# Side-chain review of a nanobody against an ATP synthase delta/epsilon domain

This site asks a binder to cover a patch of strands where aromatic and aliphatic side chains lie right beside charged ones, so shape and charge must be matched within a small area. The target is a bacterial ATP synthase F1 complex delta/epsilon subunit N-terminal domain-containing protein. All complexes here are computer models, and the outcomes are predictions drawn from them, not measurements.

Target sequence: MKLSIYSLKKILFAGEASLLNCKTVMGEITVLDNHETYIGVLTAGVMKIVETPFGKTQGKEHFFEISSGFLEVRDGNEVRCMVE

Starting nanobody: EVQLVESGGGLVKPGGSLRLSCAASGFTFSDYLMAWFRQAPGKEREFVSAINGDGLTQYARSVKGRFTISRDNAKNSLYLQMNSLRAEDTAVYYCAAVFLGYGDDDRSGKGYWGQGTLVTVSS

Predicted starting complex, target first:
Amino acid sequence: MKLSIYSLKKILFAGEASLLNCKTVMGEITVLDNHETYIGVLTAGVMKIVETPFGKTQGKEHFFEISSGFLEVRDGNEVRCMVE
Amino acid sequence: EVQLVESGGGLVKPGGSLRLSCAASGFTFSDYLMAWFRQAPGKEREFVSAINGDGLTQYARSVKGRFTISRDNAKNSLYLQMNSLRAEDTAVYYCAAVFLGYGDDDRSGKGYWGQGTLVTVSS
Repeated sequence: MKLSIYSLKKILFAGEASLLNCKTVMGEITVLDNHETYIGVLTAGVMKIVETPFGKTQGKEHFFEISSGFLEVRDGNEVRCMVE
Repeated sequence: EVQLVESGGGLVKPGGSLRLSCAASGFTFSDYLMAWFRQAPGKEREFVSAINGDGLTQYARSVKGRFTISRDNAKNSLYLQMNSLRAEDTAVYYCAAVFLGYGDDDRSGKGYWGQGTLVTVSS
């Protein structure tokens, strides 16, 4: 999935990801490839990203501590987040 | 200049209804995720509902089934229909706009808030 995560002043992540895990006001969510359209309202916690594997190498993991934000899962396998 | 102006707040009895409006100007309304938040006295601001440019919605568990968010992109307006109101719904309600775009847009990472409108639910 094409994943973009940014804050007010910078891009935290932009690229191909196979997994996004985060906490929302409705509970914990894991977003994989071709997830249905969704709006998430993020709460304090750790956001985990796994990059799409390259060749035989397992995808790199990224962890971001966030306080709040929004998550949008769009058609066309695209995910956008604004976090604080 | 970006402006979000809430209206429609007031006094209402438990079980009653109110409709909040938010008039937006100074940005391309249809490109923004729109949301309602509320803040009760002595509490932190909490999420109520959101709607994106395509009409996809989300609700807090405490309001789902009672509140309906909507938008009219031609009128640059956001609405919240509040039914079956309870004392716990007493708060200042805030309109918010968030741009979730990435890349070539100078709007990236920008969010805006209105001034709030007071809703009081009391006997």

Numbering runs sequentially along each chain, without an antibody scheme. At the start, the binder's framework residues F37, F47 and R61 meet target F70, V25, V41 and M26. L33 in CDR1 spans target I39 and F70, CDR2 gathers around target I39, and CDR3 reaches from target F70 and M82 to Y6 and S4. Each mutant is made from and compared with the baseline, the best design so far.

1. With Q to Y at position 58 and V to I at position 98, predicted affinity decreases sharply. In the baseline, Q58 in CDR2 hydrogen bonds to the backbone of target I39, while V98 in CDR3 rests on target F70 and M82. The mutant cannot be placed reliably. Losing the glutamine's bond is a plausible cause, but the substitutions are not separated.

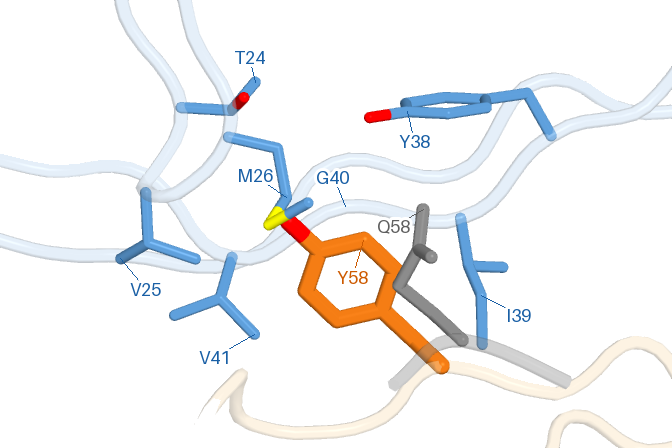
Q to Y at position 58, with the old side chain gray, the new one orange, and target residues including M26, Y38 and I39 blue. Dashes in these pictures mark polar contacts in a single prediction; some don't hold up in repeat predictions, and the text doesn't count them.

2. L to I at position 33 and G to A at position 111 leave predicted affinity about level. Binder residue 33 trades target I39 and F70 for E72, while residue 111 in CDR3 only grazes target M82 in either form. Neither substitution is kept.

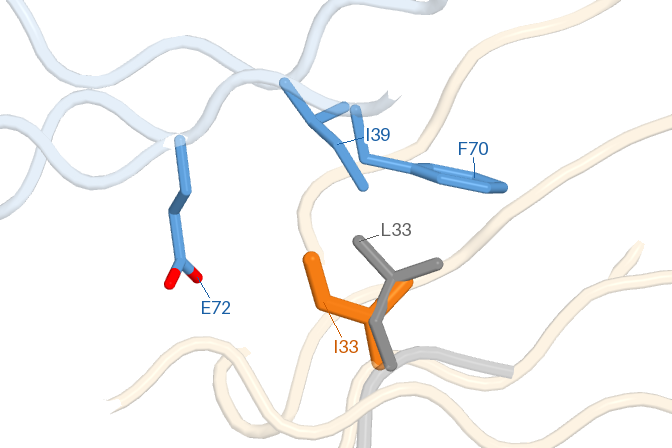
L to I at position 33, beside target I39, F70 and E72.

3. Combining L to D at position 100 with G to E at position 109 gives a much poorer predicted binder. In CDR3, L100 lies against target F70, E72, C81 and M82, and G109 skims target Y6 through L8 and M82. No dependable pose emerges. Either new carboxylate could be costly to strip of water among these largely nonpolar neighbours.

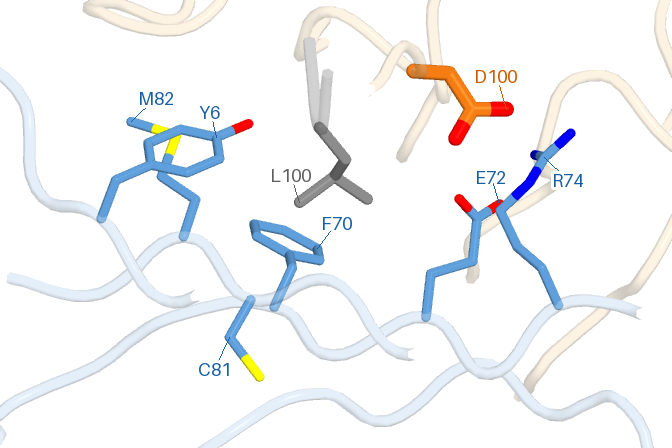
L to D at position 100, overlaid on the earlier pose near target F70, E72, C81 and M82.

4. L to F at position 56 plus G to P at position 101 makes little difference to predicted affinity. F56 in CDR2 covers target T37, Y38 and I39 as leucine does, and P101 replaces a backbone hydrogen bond to target Y6 with packing. Binder D54 gains a salt bridge to target R74, but CDR3 loses contacts with target F70 and S4. These changes may cancel, and the baseline stands.

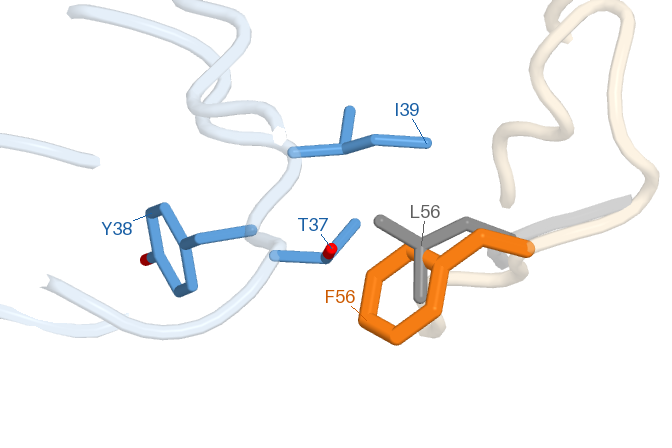
L to F at position 56, against target T37, Y38 and I39.

5. On its own, L to V at position 33 is predicted to diminish binding greatly. Leucine bridges target I39 and F70, whereas the valine mutant has no trustworthy placement. Since isoleucine is tolerated in mutant 2, the likelier problem is valine's smaller size, not its branching near the backbone.

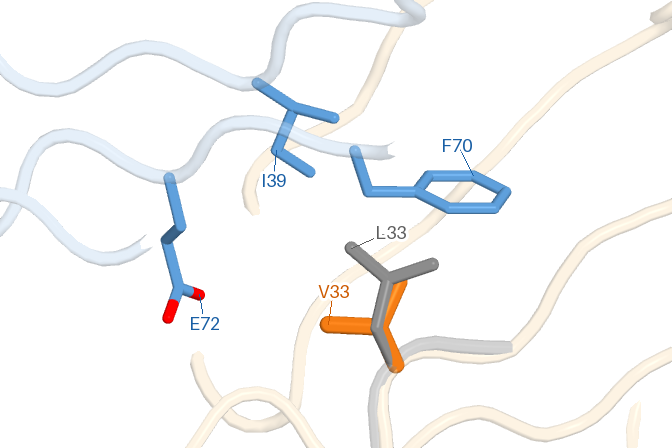
L to V at position 33, overlaid on the earlier pose with target I39, F70 and E72.

6. G to K at position 111 is predicted to boost binding. Where glycine hardly reaches target M82, lysine lies against it and forms a salt bridge with target E84, although binder Y102 leaves target S4. Lysine seems suited to this boundary, offering a hydrocarbon stem to the methionine and a positive tip to the glutamate. This mutant becomes the baseline.

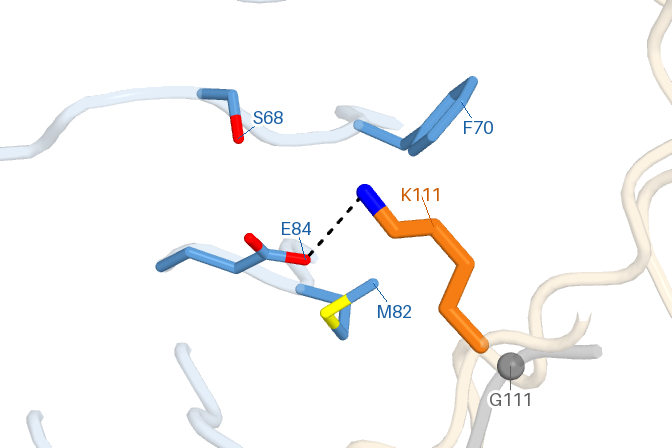
G to K at position 111, near target F70, M82 and E84.

7. Predicted affinity increases with G to P at position 101 and K to L at position 110. P101 turns a faint contact with target Y6 into packing, while L110 engages target L8 less than lysine does. Elsewhere, CDR3 gains hydrogen bonds to target R80, Y6 and L8, as binder L33 and L100 shed some packing. The loop may be settling differently, though neither substitution can take sole credit. Both carry forward.

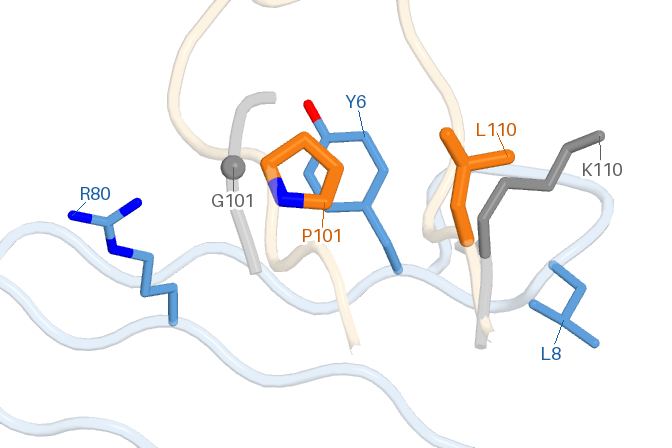
G to P at position 101 and K to L at position 110, with target Y6, L8 and R80.

8. T to Q at position 57 together with L to D at position 100 yields a far poorer predicted binder. T57 in CDR2 only brushes target I39, whereas L100 sits on target F70, R80 and C81. The mutant has no reliable pose. Aspartate at 100, shared with mutant 3, is the stronger suspect, although neither mutant tests it alone.

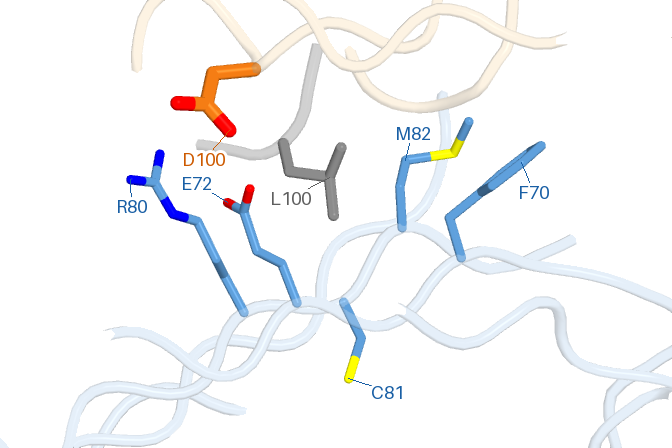
L to D at position 100, overlaid on the earlier pose among target F70, R80 and C81.

9. Predicted affinity decreases steeply after Q to Y at position 58 and V to G at position 98. Baseline Q58 hydrogen bonds to target Y38 and the I39 backbone, and V98 covers target F70 and M82. The new complex is too uncertain to read. Tyrosine probably cannot copy the amide's geometry, and glycine leaves no side chain for the nonpolar patch.

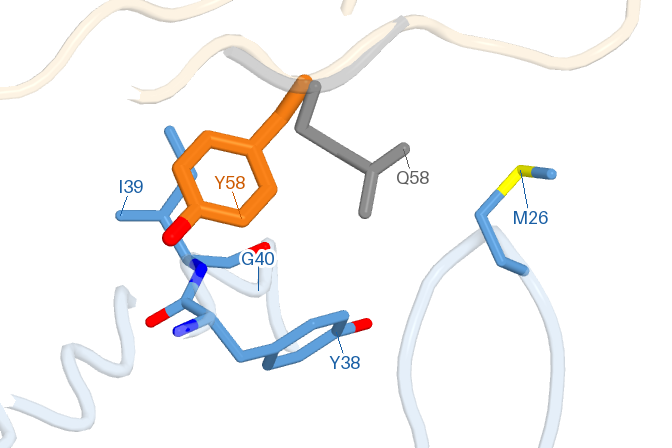
Q to Y at position 58, overlaid on the earlier pose beside target Y38 and I39.

10. Y to K at position 102 and L to K at position 110 make a better predicted binder. Y102 leans on target E78 and R80; K102 keeps the R80 contact and adds a backbone hydrogen bond to target Y6. The restored K110, like leucine, only skims target L8 and M82. Binder L33 regains target I39, while L100 loses its bond to target R80. With K102 close to another positive charge, the contacts do not fully explain the gain. Both substitutions enter the baseline.

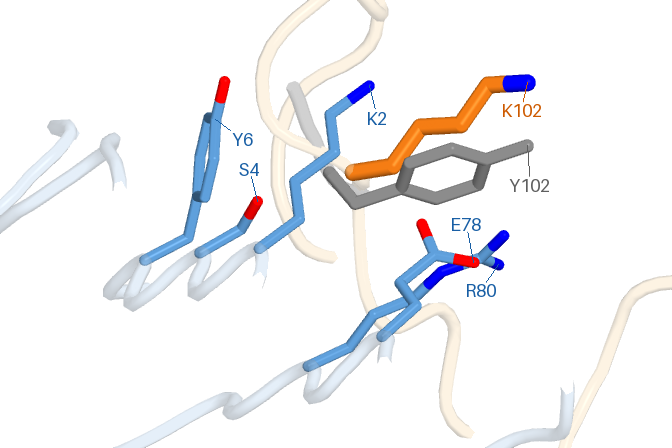
Y to K at position 102, with target S4, Y6, E78 and R80.

11. V to Y at position 98 and K to Y at position 110 are predicted to diminish binding severely. Y98 still meets target F70 and M82, and Y110 stays at the fringe of target L8 and M82. The contacts show no obvious cause, though a ring may be too bulky for the valine's space.

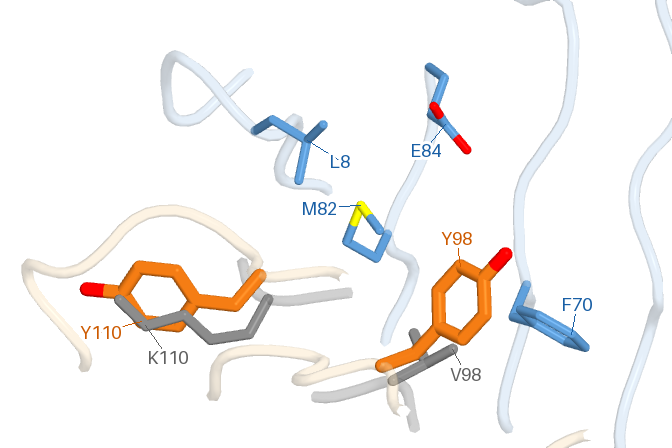
V to Y at position 98 and K to Y at position 110, near target L8, F70 and M82.

12. The single substitution P to A at position 101 produces a much poorer predicted binder. Alanine still touches target Y6 and adds a backbone hydrogen bond to target R80, while binder G103 switches its backbone bond from target S4 to Y6. Proline's ring may hold CDR3 in a useful shape, a benefit that added contacts do not replace.

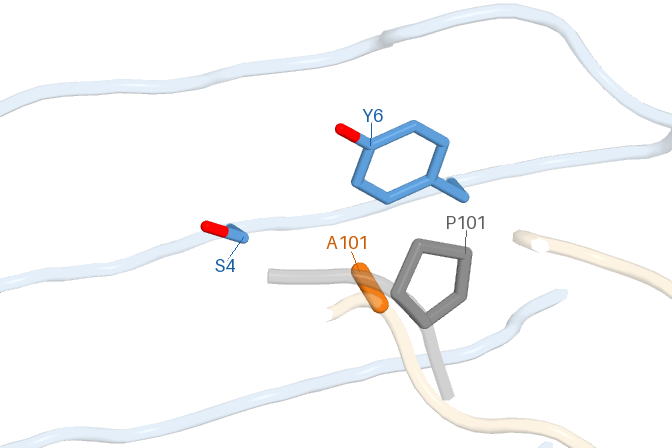
P to A at position 101, beside target S4 and Y6.

13. With L to D at position 33 and K to E at position 102, predicted affinity decreases greatly. The baseline has L33 on target I39 and F70 and K102 by target R80, but the mutant finds no credible pose. Glutamate might be expected to suit the arginine, so suspicion falls on burying aspartate at 33, without proof from this pair.

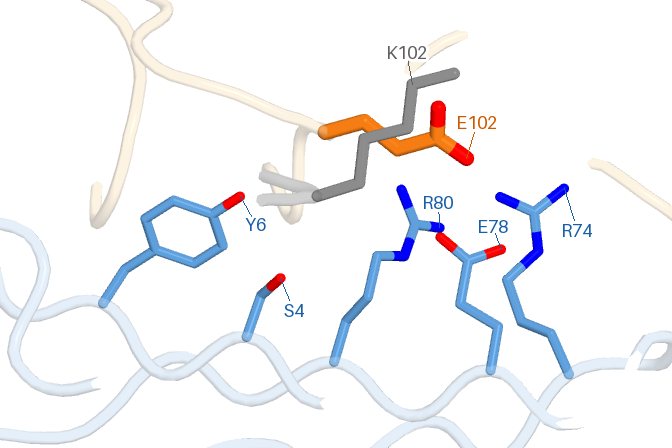
K to E at position 102, with target Y6, R74, E78 and R80.

14. I to F at position 51 with L to I at position 100 is predicted to diminish binding. Residue 51 in CDR2 loses its faint touch on target I39. I100 keeps target R80 and C81 but exchanges F70 and L71 for E72 and M82. Leucine's shape may matter, or the larger F51 may disturb CDR2.

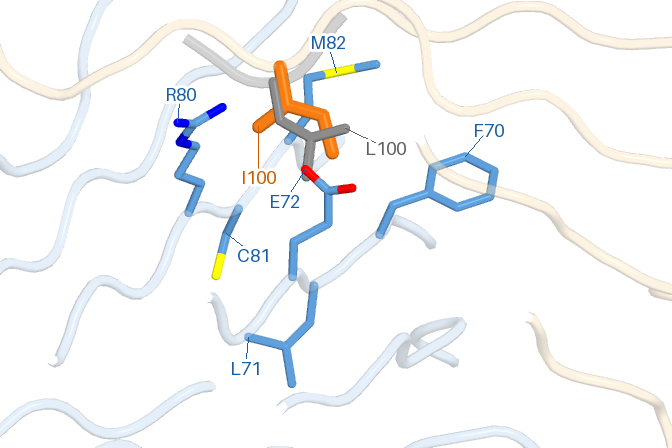
L to I at position 100, among target F70, L71, E72, R80, C81 and M82.

15. Predicted affinity is essentially unchanged by V to I at position 98 and K to F at position 102. I98 retains target F70 and M82. F102 gives up the backbone bond to target Y6 and spreads over target K2, S4, E78, V79 and R80, while binder F47 loses target V25. Neither substitution is kept, but this tolerance of I98 points toward Y58 as the trouble in mutant 1.

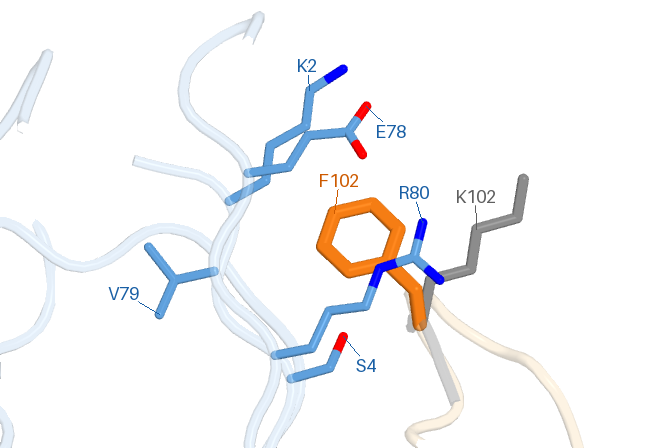
K to F at position 102, with target K2, S4, E78, V79 and R80.

16. D to P at position 54 gives a comparable predicted binder. Both side chains at this CDR2 position barely reach target R74, suggesting that the aspartate's charge contributes little in this baseline, which stays in place.

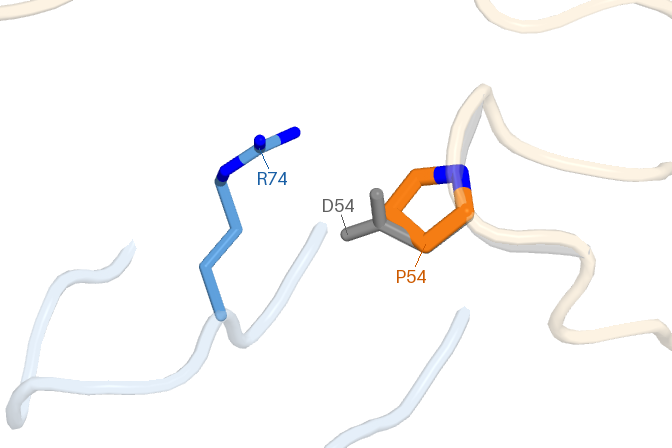
D to P at position 54, near target R74.

17. T to V at position 57 and G to V at position 109 result in a poorer predicted binder. Residue 57 remains marginal to target I39, while V109 presses on target Y6, L8 and M82, which glycine only grazes. Binder A35 and L100 also gain packing, so the contacts do not explain the decline. Valine may restrict a backbone shape that glycine allows.

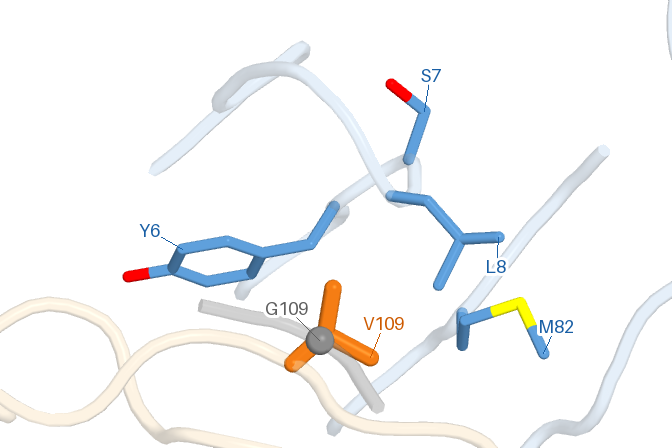
G to V at position 109, beside target Y6, S7, L8 and M82.

18. P to Q at position 101 is predicted to diminish binding strongly. Glutamine makes only glancing contact with target Y6 and R80, in place of proline's packing against Y6. Binder K102 also loses its packing with target R80, and G103 its bond to target S4. As with alanine, the effect spreads along the loop, consistent with a shaping role for proline.

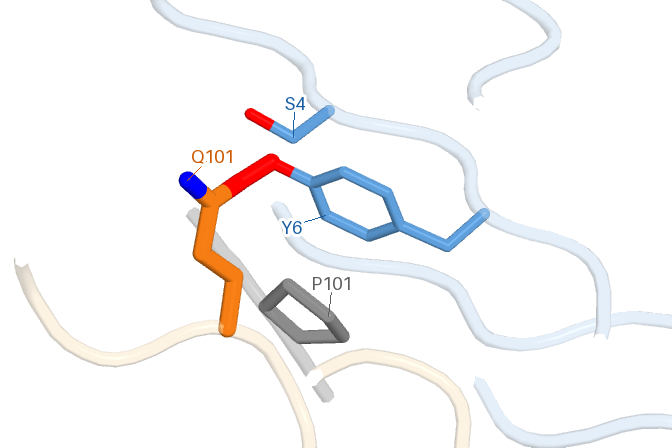
P to Q at position 101, next to target S4 and Y6.

19. V to Y at position 98 and L to E at position 100 bring a large decrease in predicted affinity. Y98 stays on target F70 and M82, but E100 leaves target F70, L71 and C81 for Y6 and a salt bridge with R80. The binder shifts, gaining contacts with target I11 while its framework loses target V25 and the bond to M26. The new ion pair apparently cannot make up for the disrupted fit.

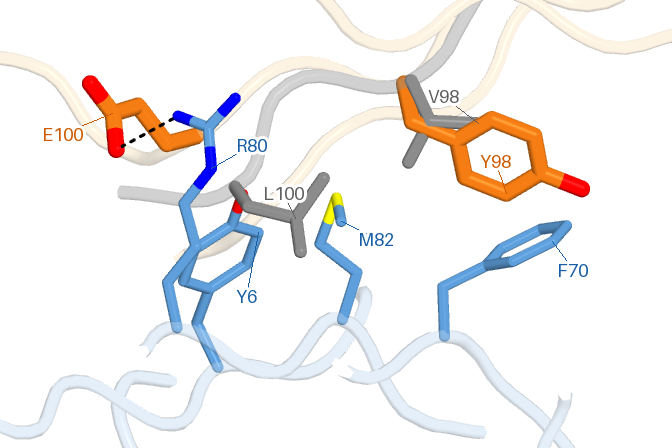
L to E at position 100 and V to Y at position 98, with the old binder overlaid on the new pose near target Y6, F70, R80 and M82.

The best design overall is mutant 10, a far better predicted binder than the start, with a confidently modelled interface. It carries G to P at position 101, Y to K at position 102 and G to K at position 111.

Final sequence: EVQLVESGGGLVKPGGSLRLSCAASGFTFSDYLMAWFRQAPGKEREFVSAINGDGLTQYARSVKGRFTISRDNAKNSLYLQMNSLRAEDTAVYYCAAVFLPKGDDDRSGKKYWGQGTLVTVSS

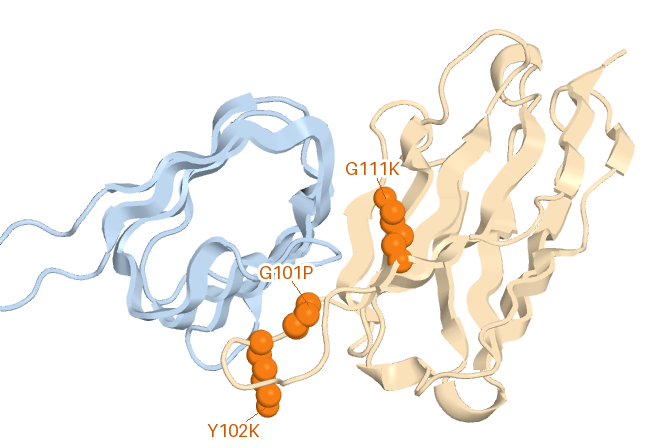
The whole final complex, with the target pale blue, the binder pale orange and side chains that differ from the start as orange spheres.

For this target, the predictions favor a closely fitted nonpolar centre over target I39, F70, C81 and M82. On the binder, that means leucine or perhaps isoleucine at 33, valine or isoleucine at 98, and leucine at 100. Around this centre they favor glutamine at 58 to bond with the target backbone, proline at 101 against target Y6, and lysine at 111 to span target M82 and E84. Binder F37, F47, N52 and R61 also support the modelled interface, but remain untested. Position 54 accepts proline, and paired substitutions suggest latitude at 56 and 102.

The clearest things to avoid are valine at 33 and alanine or glutamine in place of P101, each of which alone sharply lowers predicted affinity. With less certainty, because they come in pairs, the predictions also disfavor acids at 33 or 100, tyrosine at 58, glycine or tyrosine at 98, and valine or glutamate at 109. Extra contacts alone are a poor guide here, since several mutants gain them while losing predicted affinity.